# Reading an antibody interface with an HxlR-type helix-turn-helix protein

The starting design is an antibody Fv whose heavy chain rests on the strands and loops of its target, while its light chain lies mainly against the helices. That target is an HTH hxlR-type domain-containing protein from the Asgard group, and the sequence may be just one domain of it.

Target: MMKRWEHIFDCLSTKGVFRIIIYLAREENPVNFSQIDKNIPSIGKQAINTATLCLILNGLVEEKREPKHNQRLLCLTPFGRRIGQYLLGLLEIQE

Starting design: VH: QVQLQQSGAELVKPGASVKISCKASGYTFTSSYMNWVKQRPGKGLEWIGQIHPGIGSTNYNGKFKGKATLTADKSSSTAYMQFSSLTSEDSAVYFCARLPRYDTPLDGYWGQGTTLTVSS VL: DIQMTQTTSSLSASLGDRVSISCRASQDIFGVLNWYQQKPDGTVKLLIHYAEKLHSGVPSRFSGSGFGTDYSLTITNLEQEDIATYFCQQMFQYPYTFGAGTKLEIK

The two are predicted to dock like this:
């Protein structure tokens, strides 16, 4: 039980991961990489790639290919959505 | 109010194909996954797969890959599941459902079910 | 695939009773578990999302709990309308598998 959480915590500690989860938690539809880069520009493209890889490997994000243009789309899994809901709740504490 | 209205019962022969429809109302059809579930007595419920009508992406239970094909028609807000090469093992009740992926009151609605009977 | 086990296939209880239905996952699903009610006429309704969140419009006598691999649905003050089969389902990873169901009967 606790070993799976250790991998998730390591991923959540990765630069930009928290901000990507929060951004995706506010979106209804899957988003492309360019949308993430535009909305969180301070992270940088390489950090976004590294963060999305750990999110996918830990089952927090899933990648879809848009069929017509073969565009890479990202969205939270049901598990990632649950994590995102808790993280959004933390932001509300400062209110 | 969310409603999922499925097409009527089907009686078909082995080797045939069938297409079951699920017409959605009461929410934005293109913004949510539509799921399909098989129910046979003694085998319980099996998740077949899902489709996102807005982007057209699908996920299949590997058990049903090559057997089931999921499509959607945005203009009619209707999802479809097509089976090919039917056998008696495909006799079941089939549901479409908006399974909970987001924590909203619009999740958790199921169609009434479509009975498929494959008989020689 | 993640196997979901509901050890009790049927359960008999009296009106007003408290009952609990168990569901065990073959691996940690981190609380990403739903409970459904299927009435005898075949109608299916969502009761619980994320193991413990009561779905909108569901009576408060229904509750869910659990973590890791072990989950339960509790019904208090059992009513005639609660005659149904109850299924758990994980949505942690594909394929989204279901338990075999627990049929609740009232004496």
């Amino acid at each position: 039980m606790m070993k799976r959480w250790e991998h998730i915590f390591d991923c959540l500690s990765t630069k930009g991961v928290f901000r990507i989860i929060i951004y995706l938690a506010r979106e209804e539809n899957p988003v492309n990489f360019s949308q993430i880069d535009k909305n969180i520009p301070s992270i940088g493209k390489q950090a976004i790639n590294t963060a999305t890889l750990c999110l996918i490997l830990n089952g927090l994000v899933e990648e879809k290919r848009e069929p017509k243009h073969n565009q890479r789309l990202l969205c939270l899994t049901p598990f990632g959505r649950r994590i995102g809901q808790y993280l959004l709740g933390l932001l509300e504490i400062q209110e | 109010q969310v409603q999922l209205q499925q097409s009527g019962a089907e009686l078909v022969k082995p080797g045939a194909s069938v297409k079951i429809s699920c017409k959605a109302s009461g929410y934005t059809f293109t913004s949510s996954y539509m799921n399909w579930v098989k129910q046979r007595p003694g085998k319980g419920l099996e998740w077949i797969g899902q489709i996102h009508p807005g982007i057209g992406s699908t996920n299949y239970n590997g058990k049903f890959k090559g057997k089931a094909t999921l499509t959607a028609d945005k203009s009619s807000s209707t999802a479809y599941m097509q089976f090919s090469s039917l056998t008696s093992e495909d006799s079941a009740v089939y549901f479409c459902a908006r399974l909970p992926r987001y924590d909203t009151p619009l999740d958790g609605y199921w169609g009434q079910g479509t009975t498929l009977t494959v008989s020689s | 695939d993640i196997q979901m086990t509901q050890t009790t296939s049927s359960l008999s209880a009296s009106l007003g009773d408290r009952v609990s239905i168990s569901c065990r996952a073959s691996q940690d699903i981190f609380g990403v578990l739903n409970w459904y009610q299927q009435k005898p006429d075949g109608t299916v309704k969502l009761l619980i999302h994320y193991a413990e969140k009561l779905h909108s419009g569901v009576p408060s006598r229904f509750s869910g709990s659990g973590f890791g691999t072990d989950y339960s649905l509790t019904i208090t003050n059992l009513e005639q309308e609660d005659i149904a089969t109850y299924f758990c389902q994980q949505m942690f990873q594909y394929p989204y598998t279901f338990g075999a169901g627990t049929k609740l009967e009232i004496k």

Antibody residues carry H: or L: for the heavy or light chain, target residues have no prefix, and numbering runs sequentially along each chain. Every structure and every effect on binding here comes from a computer model's assessment of the interface, with nothing measured.

In the heavy chain, H:I55 leans on P30 and L73, H:N59 hydrogen-bonds to K64, and H:R101 pairs with E62. In the light chain, L:F30 lies against R4, W5, I8 and F79, while L:V32, L:M91 and L:F92 gather around P78 and F79. L:E52 pairs with R82, and L:Y94 hydrogen-bonds to E62.

Each step mutates the parent sequence, meaning the best design so far, and is compared with it.

## Step 1: H:Y33Q

Q: H:Y33, in CDR-H1, only grazes E62, K64 and C75. What happens with glutamine here?

A: The mutation is predicted to strengthen binding and joins the parent sequence. Glutamine hydrogen-bonds to K64, while H:I55 gains contact with K64 and L:Y50 with P78. A flexible amide probably suits the lysine's charged tip better than the ring does.

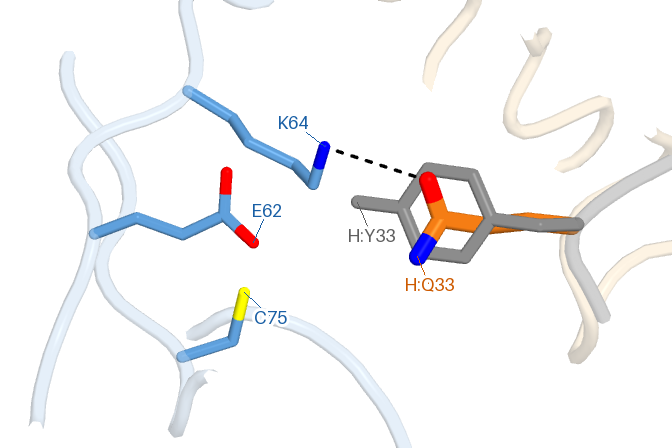
H:Y33Q beside E62, K64 and C75, with the old side chain gray, the new one orange and target residues blue. Here and below, any dashes link polar atoms that lie close in one sampled model; only those that persist from model to model count as bonds in the text.

## Step 2: H:I55Q

Q: H:I55, in CDR-H2, rests against P30, K64 and L73. How does glutamine fare in its place?

A: It is predicted to bind far worse, so isoleucine stays. Glutamine still reaches P30 and L73 but loses K64. Proline, leucine and the stem of a lysine offer a greasy surface, which likely favors hydrocarbon over an amide.

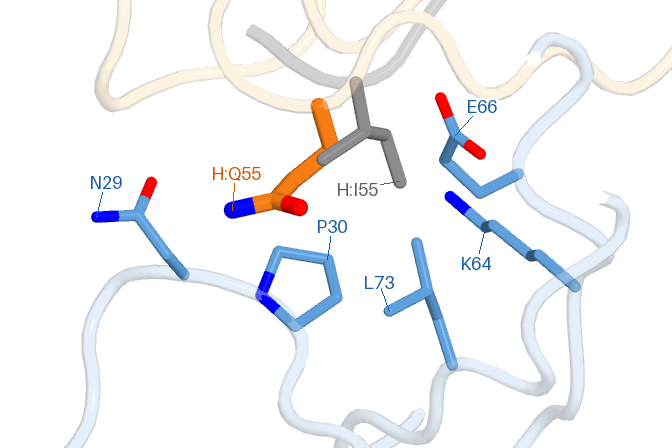
H:I55Q with P30, K64 and L73.

## Step 3: H:R101Q

Q: H:R101, in CDR-H3, forms a salt bridge with E62, hydrogen-bonds to the L76 backbone and presses on P78. What does glutamine do?

A: This change is predicted to boost binding and is carried forward. Glutamine merely brushes P78 and R81, so the contacts do not explain the gain. Perhaps confining a charged arginine near this lysine- and arginine-rich surface costs more than its bonds repay.

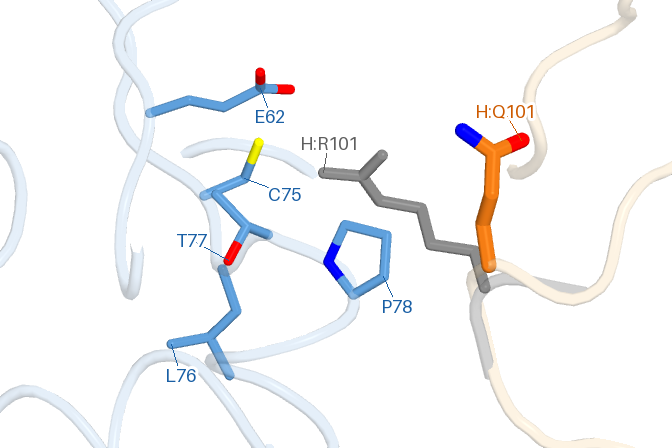
H:R101Q near E62, L76 and P78.

## Step 4: L:F92K

Q: L:F92, in CDR-L3, sits against the helix residue F79. What if it becomes lysine?

A: Predicted binding is about the same, and the parent sequence stands. Lysine keeps the F79 contact, presumably through its hydrocarbon stem, but brings positive charge near R4. Elsewhere, H:Q101 gains a backbone hydrogen bond to R81 and L:F67 meets W5, while L:F30 and L:G31 lose backbone bonds to R82. These shifts may cancel.

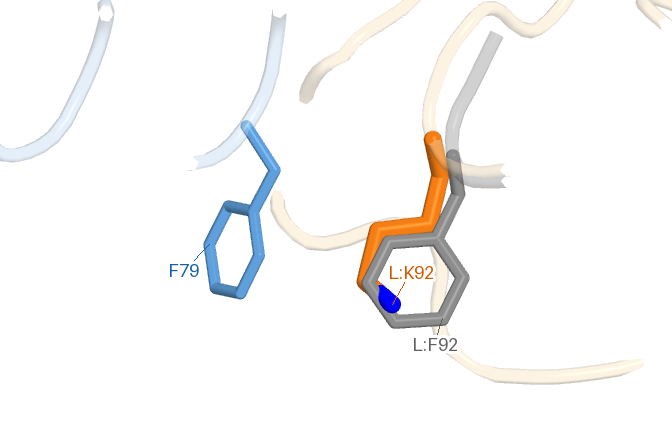
L:F92K next to F79.

## Step 5: H:Q33F

Q: H:Q33 hydrogen-bonds to the strand residue K64. How does phenylalanine compare?

A: Binding is predicted to weaken sharply, and glutamine remains. The ring lies against K64 but cannot hydrogen-bond to it, and L:Y50 loses its packing on P78. Simple contact with this lysine seems a poor substitute for a polar partner.

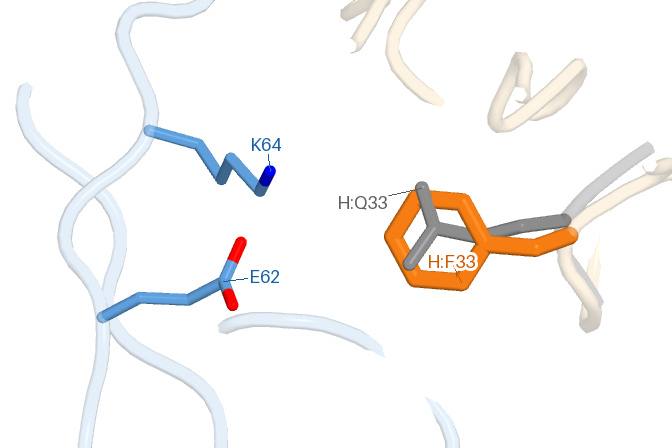
H:Q33F beside E62 and K64.

## Step 6: H:S57D and L:F30Y

Q: H:S57, in CDR-H2, touches K64. L:F30, in CDR-L1, covers R4, W5, I8 and F79, with its backbone bonded to R82. What follows from aspartate and tyrosine, respectively?

A: The pair is predicted to diminish binding and is dropped. Aspartate adds a salt bridge to K64 and a hydrogen bond to the R65 backbone. Tyrosine loses I8, and the backbone bonds from L:30 and L:G31 to R82 disappear. A hydroxyl may suit this largely nonpolar patch poorly, but either mutation could be responsible.

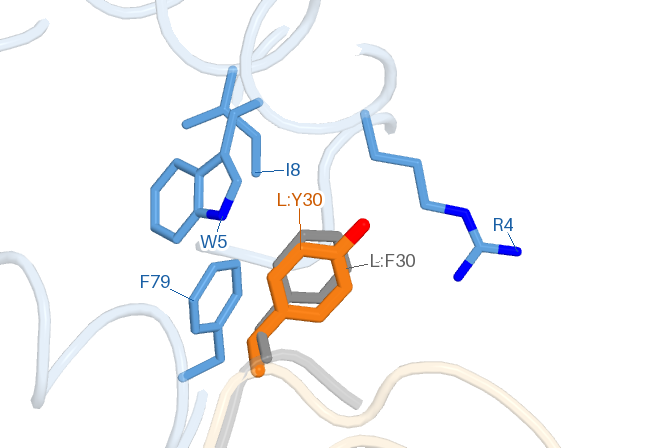
L:F30Y against R4, W5, I8 and F79.

## Step 7: H:S31H

Q: H:S31, in CDR-H1, skims the loop residues E28 and N29. What comes of the larger histidine?

A: It is predicted to leave binding essentially unchanged and is not kept. Histidine hydrogen-bonds to E28 and rests on N29. At the rim of an interface, such a bond may do little more than replace one with water.

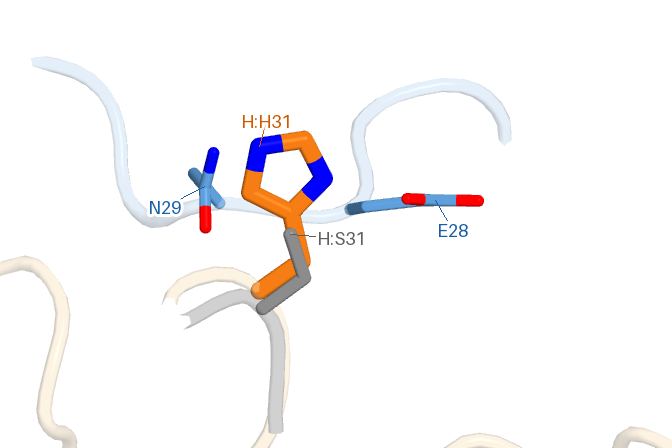
H:S31H near E28 and N29.

## Step 8: H:H52Y and H:I55V

Q: In CDR-H2, H:H52 leans on P30, and H:I55 on P30, K64 and L73. What if the first grows to tyrosine and the second shrinks to valine?

A: This design is predicted to bind much worse and is set aside. Both residues still touch P30, but valine trades K64 and L73 for N29. The H:T30 backbone gains a bond to N29, while H:Q33 loses its bond to K64. Weaker engagement of the strands is a plausible cause, though this step cannot divide the blame.

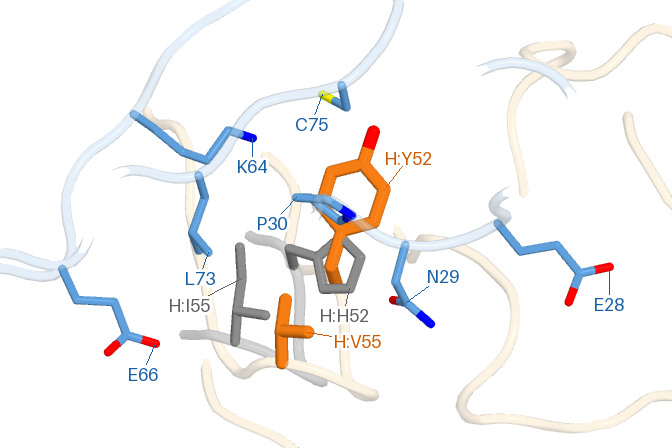
H:H52Y and H:I55V with N29, P30, K64 and L73.

## Step 9: L:M91D

Q: L:M91, in CDR-L3, lies against P78. How does aspartate do there?

A: Aspartate is predicted to weaken binding, so methionine stays. The P78 contact persists, but H:N59 loses its hydrogen bond to K64. A proline ring offers a carboxylate nothing to pair with, which probably makes the charge costly to shield from water.

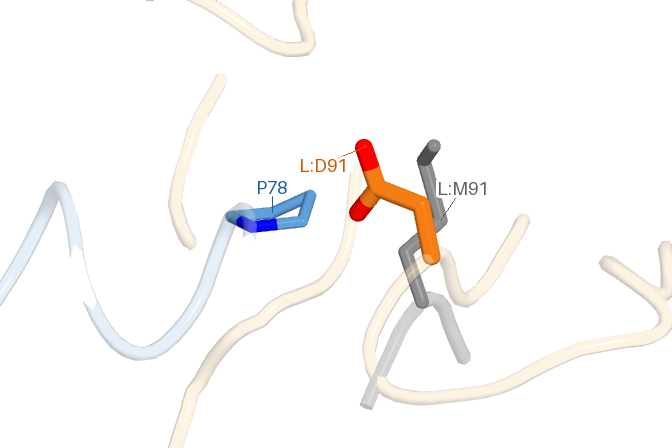
L:M91D beside P78.

## Step 10: H:S57D and L:Y94R

Q: H:S57 touches K64, while L:Y94, in CDR-L3, lies on E62 and hydrogen-bonds to it. What happens with aspartate facing the lysine and arginine facing the glutamate?

A: Together they are predicted to diminish binding greatly, and neither is kept. Both salt bridges form, but the arginine also sits near the positive K64. H:H52 loses P30, and L:F30 loses its backbone bond to R82. Repulsion may contribute, although H:S57D appears in both this pair and an earlier unfavorable one, so it could also be at fault.

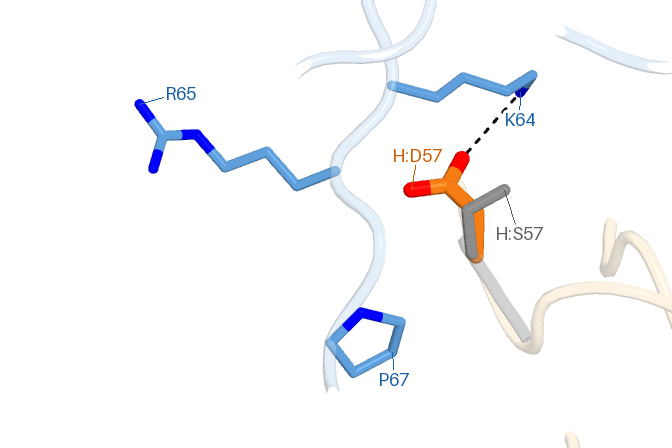
H:S57D near K64, R65 and P67.

## Step 11: L:Y96F

Q: L:Y96, in CDR-L3, makes only glancing contact with P78. What does removing its hydroxyl do?

A: The variant is predicted to bind worse and is discarded. Phenylalanine grazes P78 just as lightly, yet H:Q33 and H:N59 lose their bonds to K64, and L:Y50 loses its packing on P78. The hydroxyl may help organize the antibody's binding surface from within.

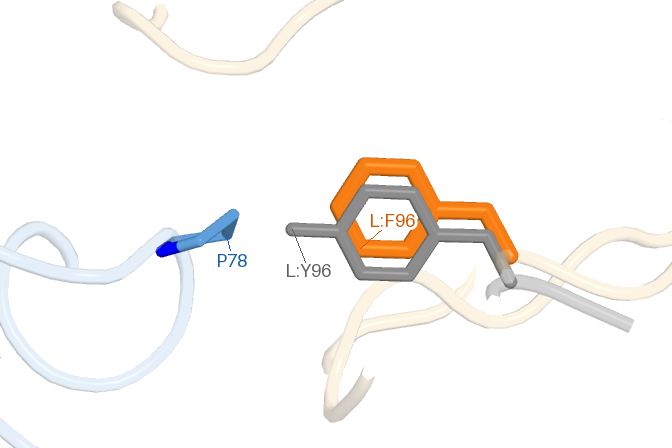
L:Y96F near P78.

## Step 12: H:G56Q and L:F92M

Q: H:G56, in CDR-H2, brushes the loop residue P67, and L:F92 rests on F79. What do glutamine and methionine bring, respectively?

A: Predicted binding hardly moves, so the parent sequence is retained. Glutamine remains at the fringe of P67, and methionine keeps the F79 contact. Along with the lysine result, this suggests L:92 can use a long side chain without a ring.

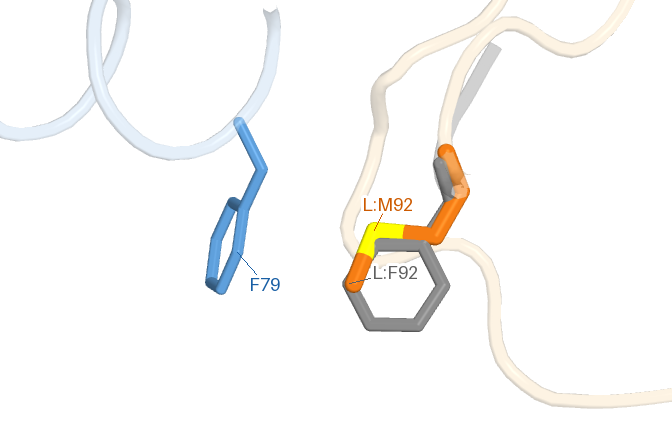
L:F92M against F79.

## Step 13: H:Q33W

Q: H:Q33 offers its amide to K64. What about tryptophan, which has a polar ring nitrogen?

A: Tryptophan is predicted to weaken binding severely and is not adopted. It only skims E62, and the K64 bond is gone. H:I55 also loses K64 and L:Y50 its packing on P78, despite new CDR-H3 contacts with E28 and R81. The ring is probably too bulky, and its NH cannot accept a hydrogen bond from lysine.

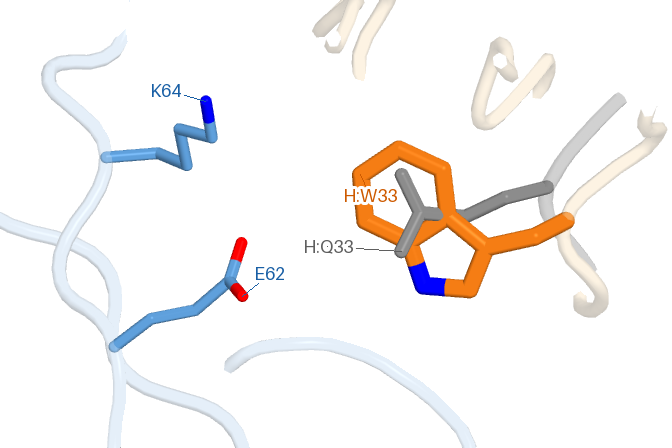
H:Q33W near E62 and K64.

## Step 14: H:H52Y

Q: H:H52 sits against P30. What does tyrosine do on its own?

A: It is predicted to bind far worse, so histidine stays. Tyrosine touches both P30 and K64, and H:Q101 settles on P78, but H:Q33 and H:I55 lose their hold on K64. The larger ring seems to crowd out the lysine's other partners. This mutation alone could account for the loss in step 8.

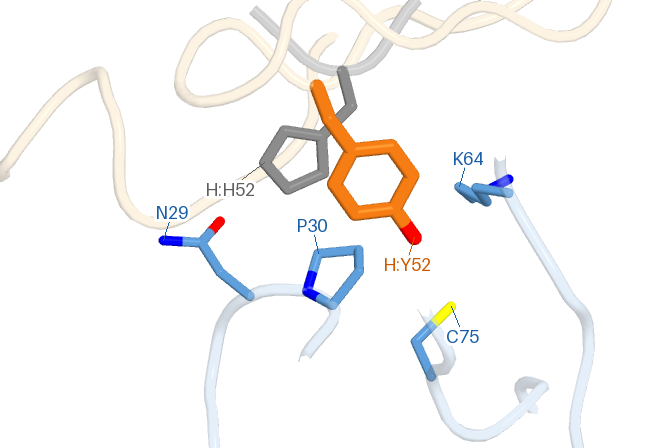
H:H52Y with P30 and K64.

## Step 15: H:Y102G and L:E52K

Q: H:Y102, in CDR-H3, lies against R81, and L:E52, in CDR-L2, forms a salt bridge with R82. What if they become glycine and lysine, respectively?

A: The pair is predicted to strengthen binding, and both enter the parent sequence. Glycine scarcely reaches R81, and the new lysine has no stable target contact. L:K53 now lies near the like-charged R82, which loses its bonds to the L:F30 and L:G31 backbones. These contacts do not explain the gain, and neither mutation can be credited alone.

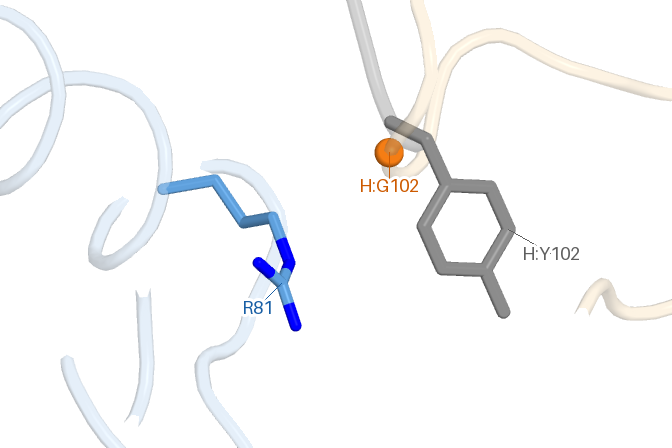
H:Y102G beside R81.

## Step 16: H:Q33Y

Q: H:Q33 still hydrogen-bonds to K64. How does the original tyrosine fare in the updated parent sequence?

A: The reversal is predicted to diminish binding, and glutamine stays. Tyrosine makes only faint contact with K64, and H:I55 loses that residue too. This mirrors step 1 and supports the idea that the amide fits K64 better than a ring.

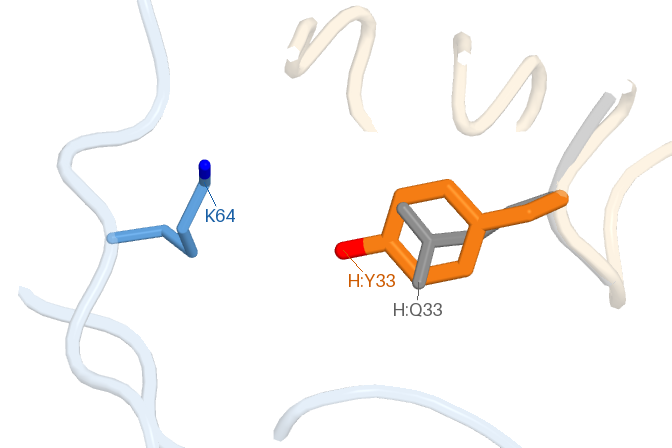
H:Q33Y next to K64.

## Step 17: H:S31Y and L:M91W

Q: H:S31 grazes E28 and N29, while L:M91 rests on P78. What happens with tyrosine at the first and tryptophan at the second?

A: The combination is predicted to bind far worse and is dropped. The model cannot place this antibody reliably, so no new contacts can be read. Tryptophan might overfill the space beside P78, but the tyrosine's part is unknown.

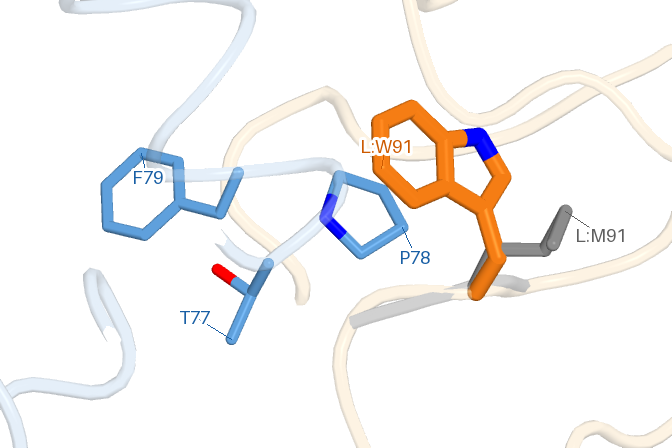
L:M91W laid onto the parent sequence's pose, near T77, P78 and F79.

## The resulting design

The best design comes from step 15 and carries H:Y33Q, H:R101Q, H:Y102G and L:E52K. It is predicted to bind far better than the start, with a confidently modelled interface.

Final design: VH: QVQLQQSGAELVKPGASVKISCKASGYTFTSSQMNWVKQRPGKGLEWIGQIHPGIGSTNYNGKFKGKATLTADKSSSTAYMQFSSLTSEDSAVYFCARLPQGDTPLDGYWGQGTTLTVSS VL: DIQMTQTTSSLSASLGDRVSISCRASQDIFGVLNWYQQKPDGTVKLLIHYAKKLHSGVPSRFSGSGFGTDYSLTITNLEQEDIATYFCQQMFQYPYTFGAGTKLEIK

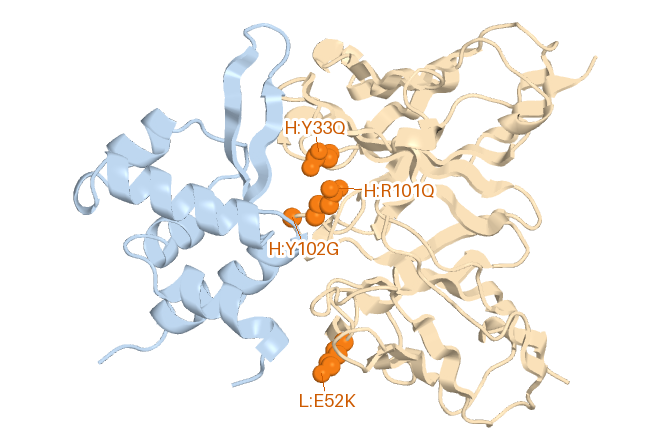
The whole final complex, with the target pale blue, the binder pale orange and side chains that differ from the start as orange spheres.

## What this target wants from a binder

On the strand side, the predictions favor neutral polar partners for K64: glutamine at H:33, alongside asparagine at H:59. They favor isoleucine at H:55, spanning P30, K64 and L73, and the compact histidine at H:52. L:Y94 supplies a hydrogen bond to E62.

On the helix side, the favored design covers P78 and F79 with largely nonpolar side chains from L:F30, L:V32, L:Y50, L:M91 and L:F92, with L:F30 extending to R4, W5 and I8. L:92 tolerates other long side chains. Glutamine is preferred to arginine at H:101, and H:G102 and L:K52 are supported only as a pair.

The predictions argue against aromatic rings at H:33, tyrosine at H:52, glutamine at H:55, aspartate at L:91 and loss of the L:Y96 hydroxyl. Added salt bridges bring no dependable predicted benefit here. The favored approach is to keep the nonpolar packing intact and leave room for the hydrogen bonds to K64.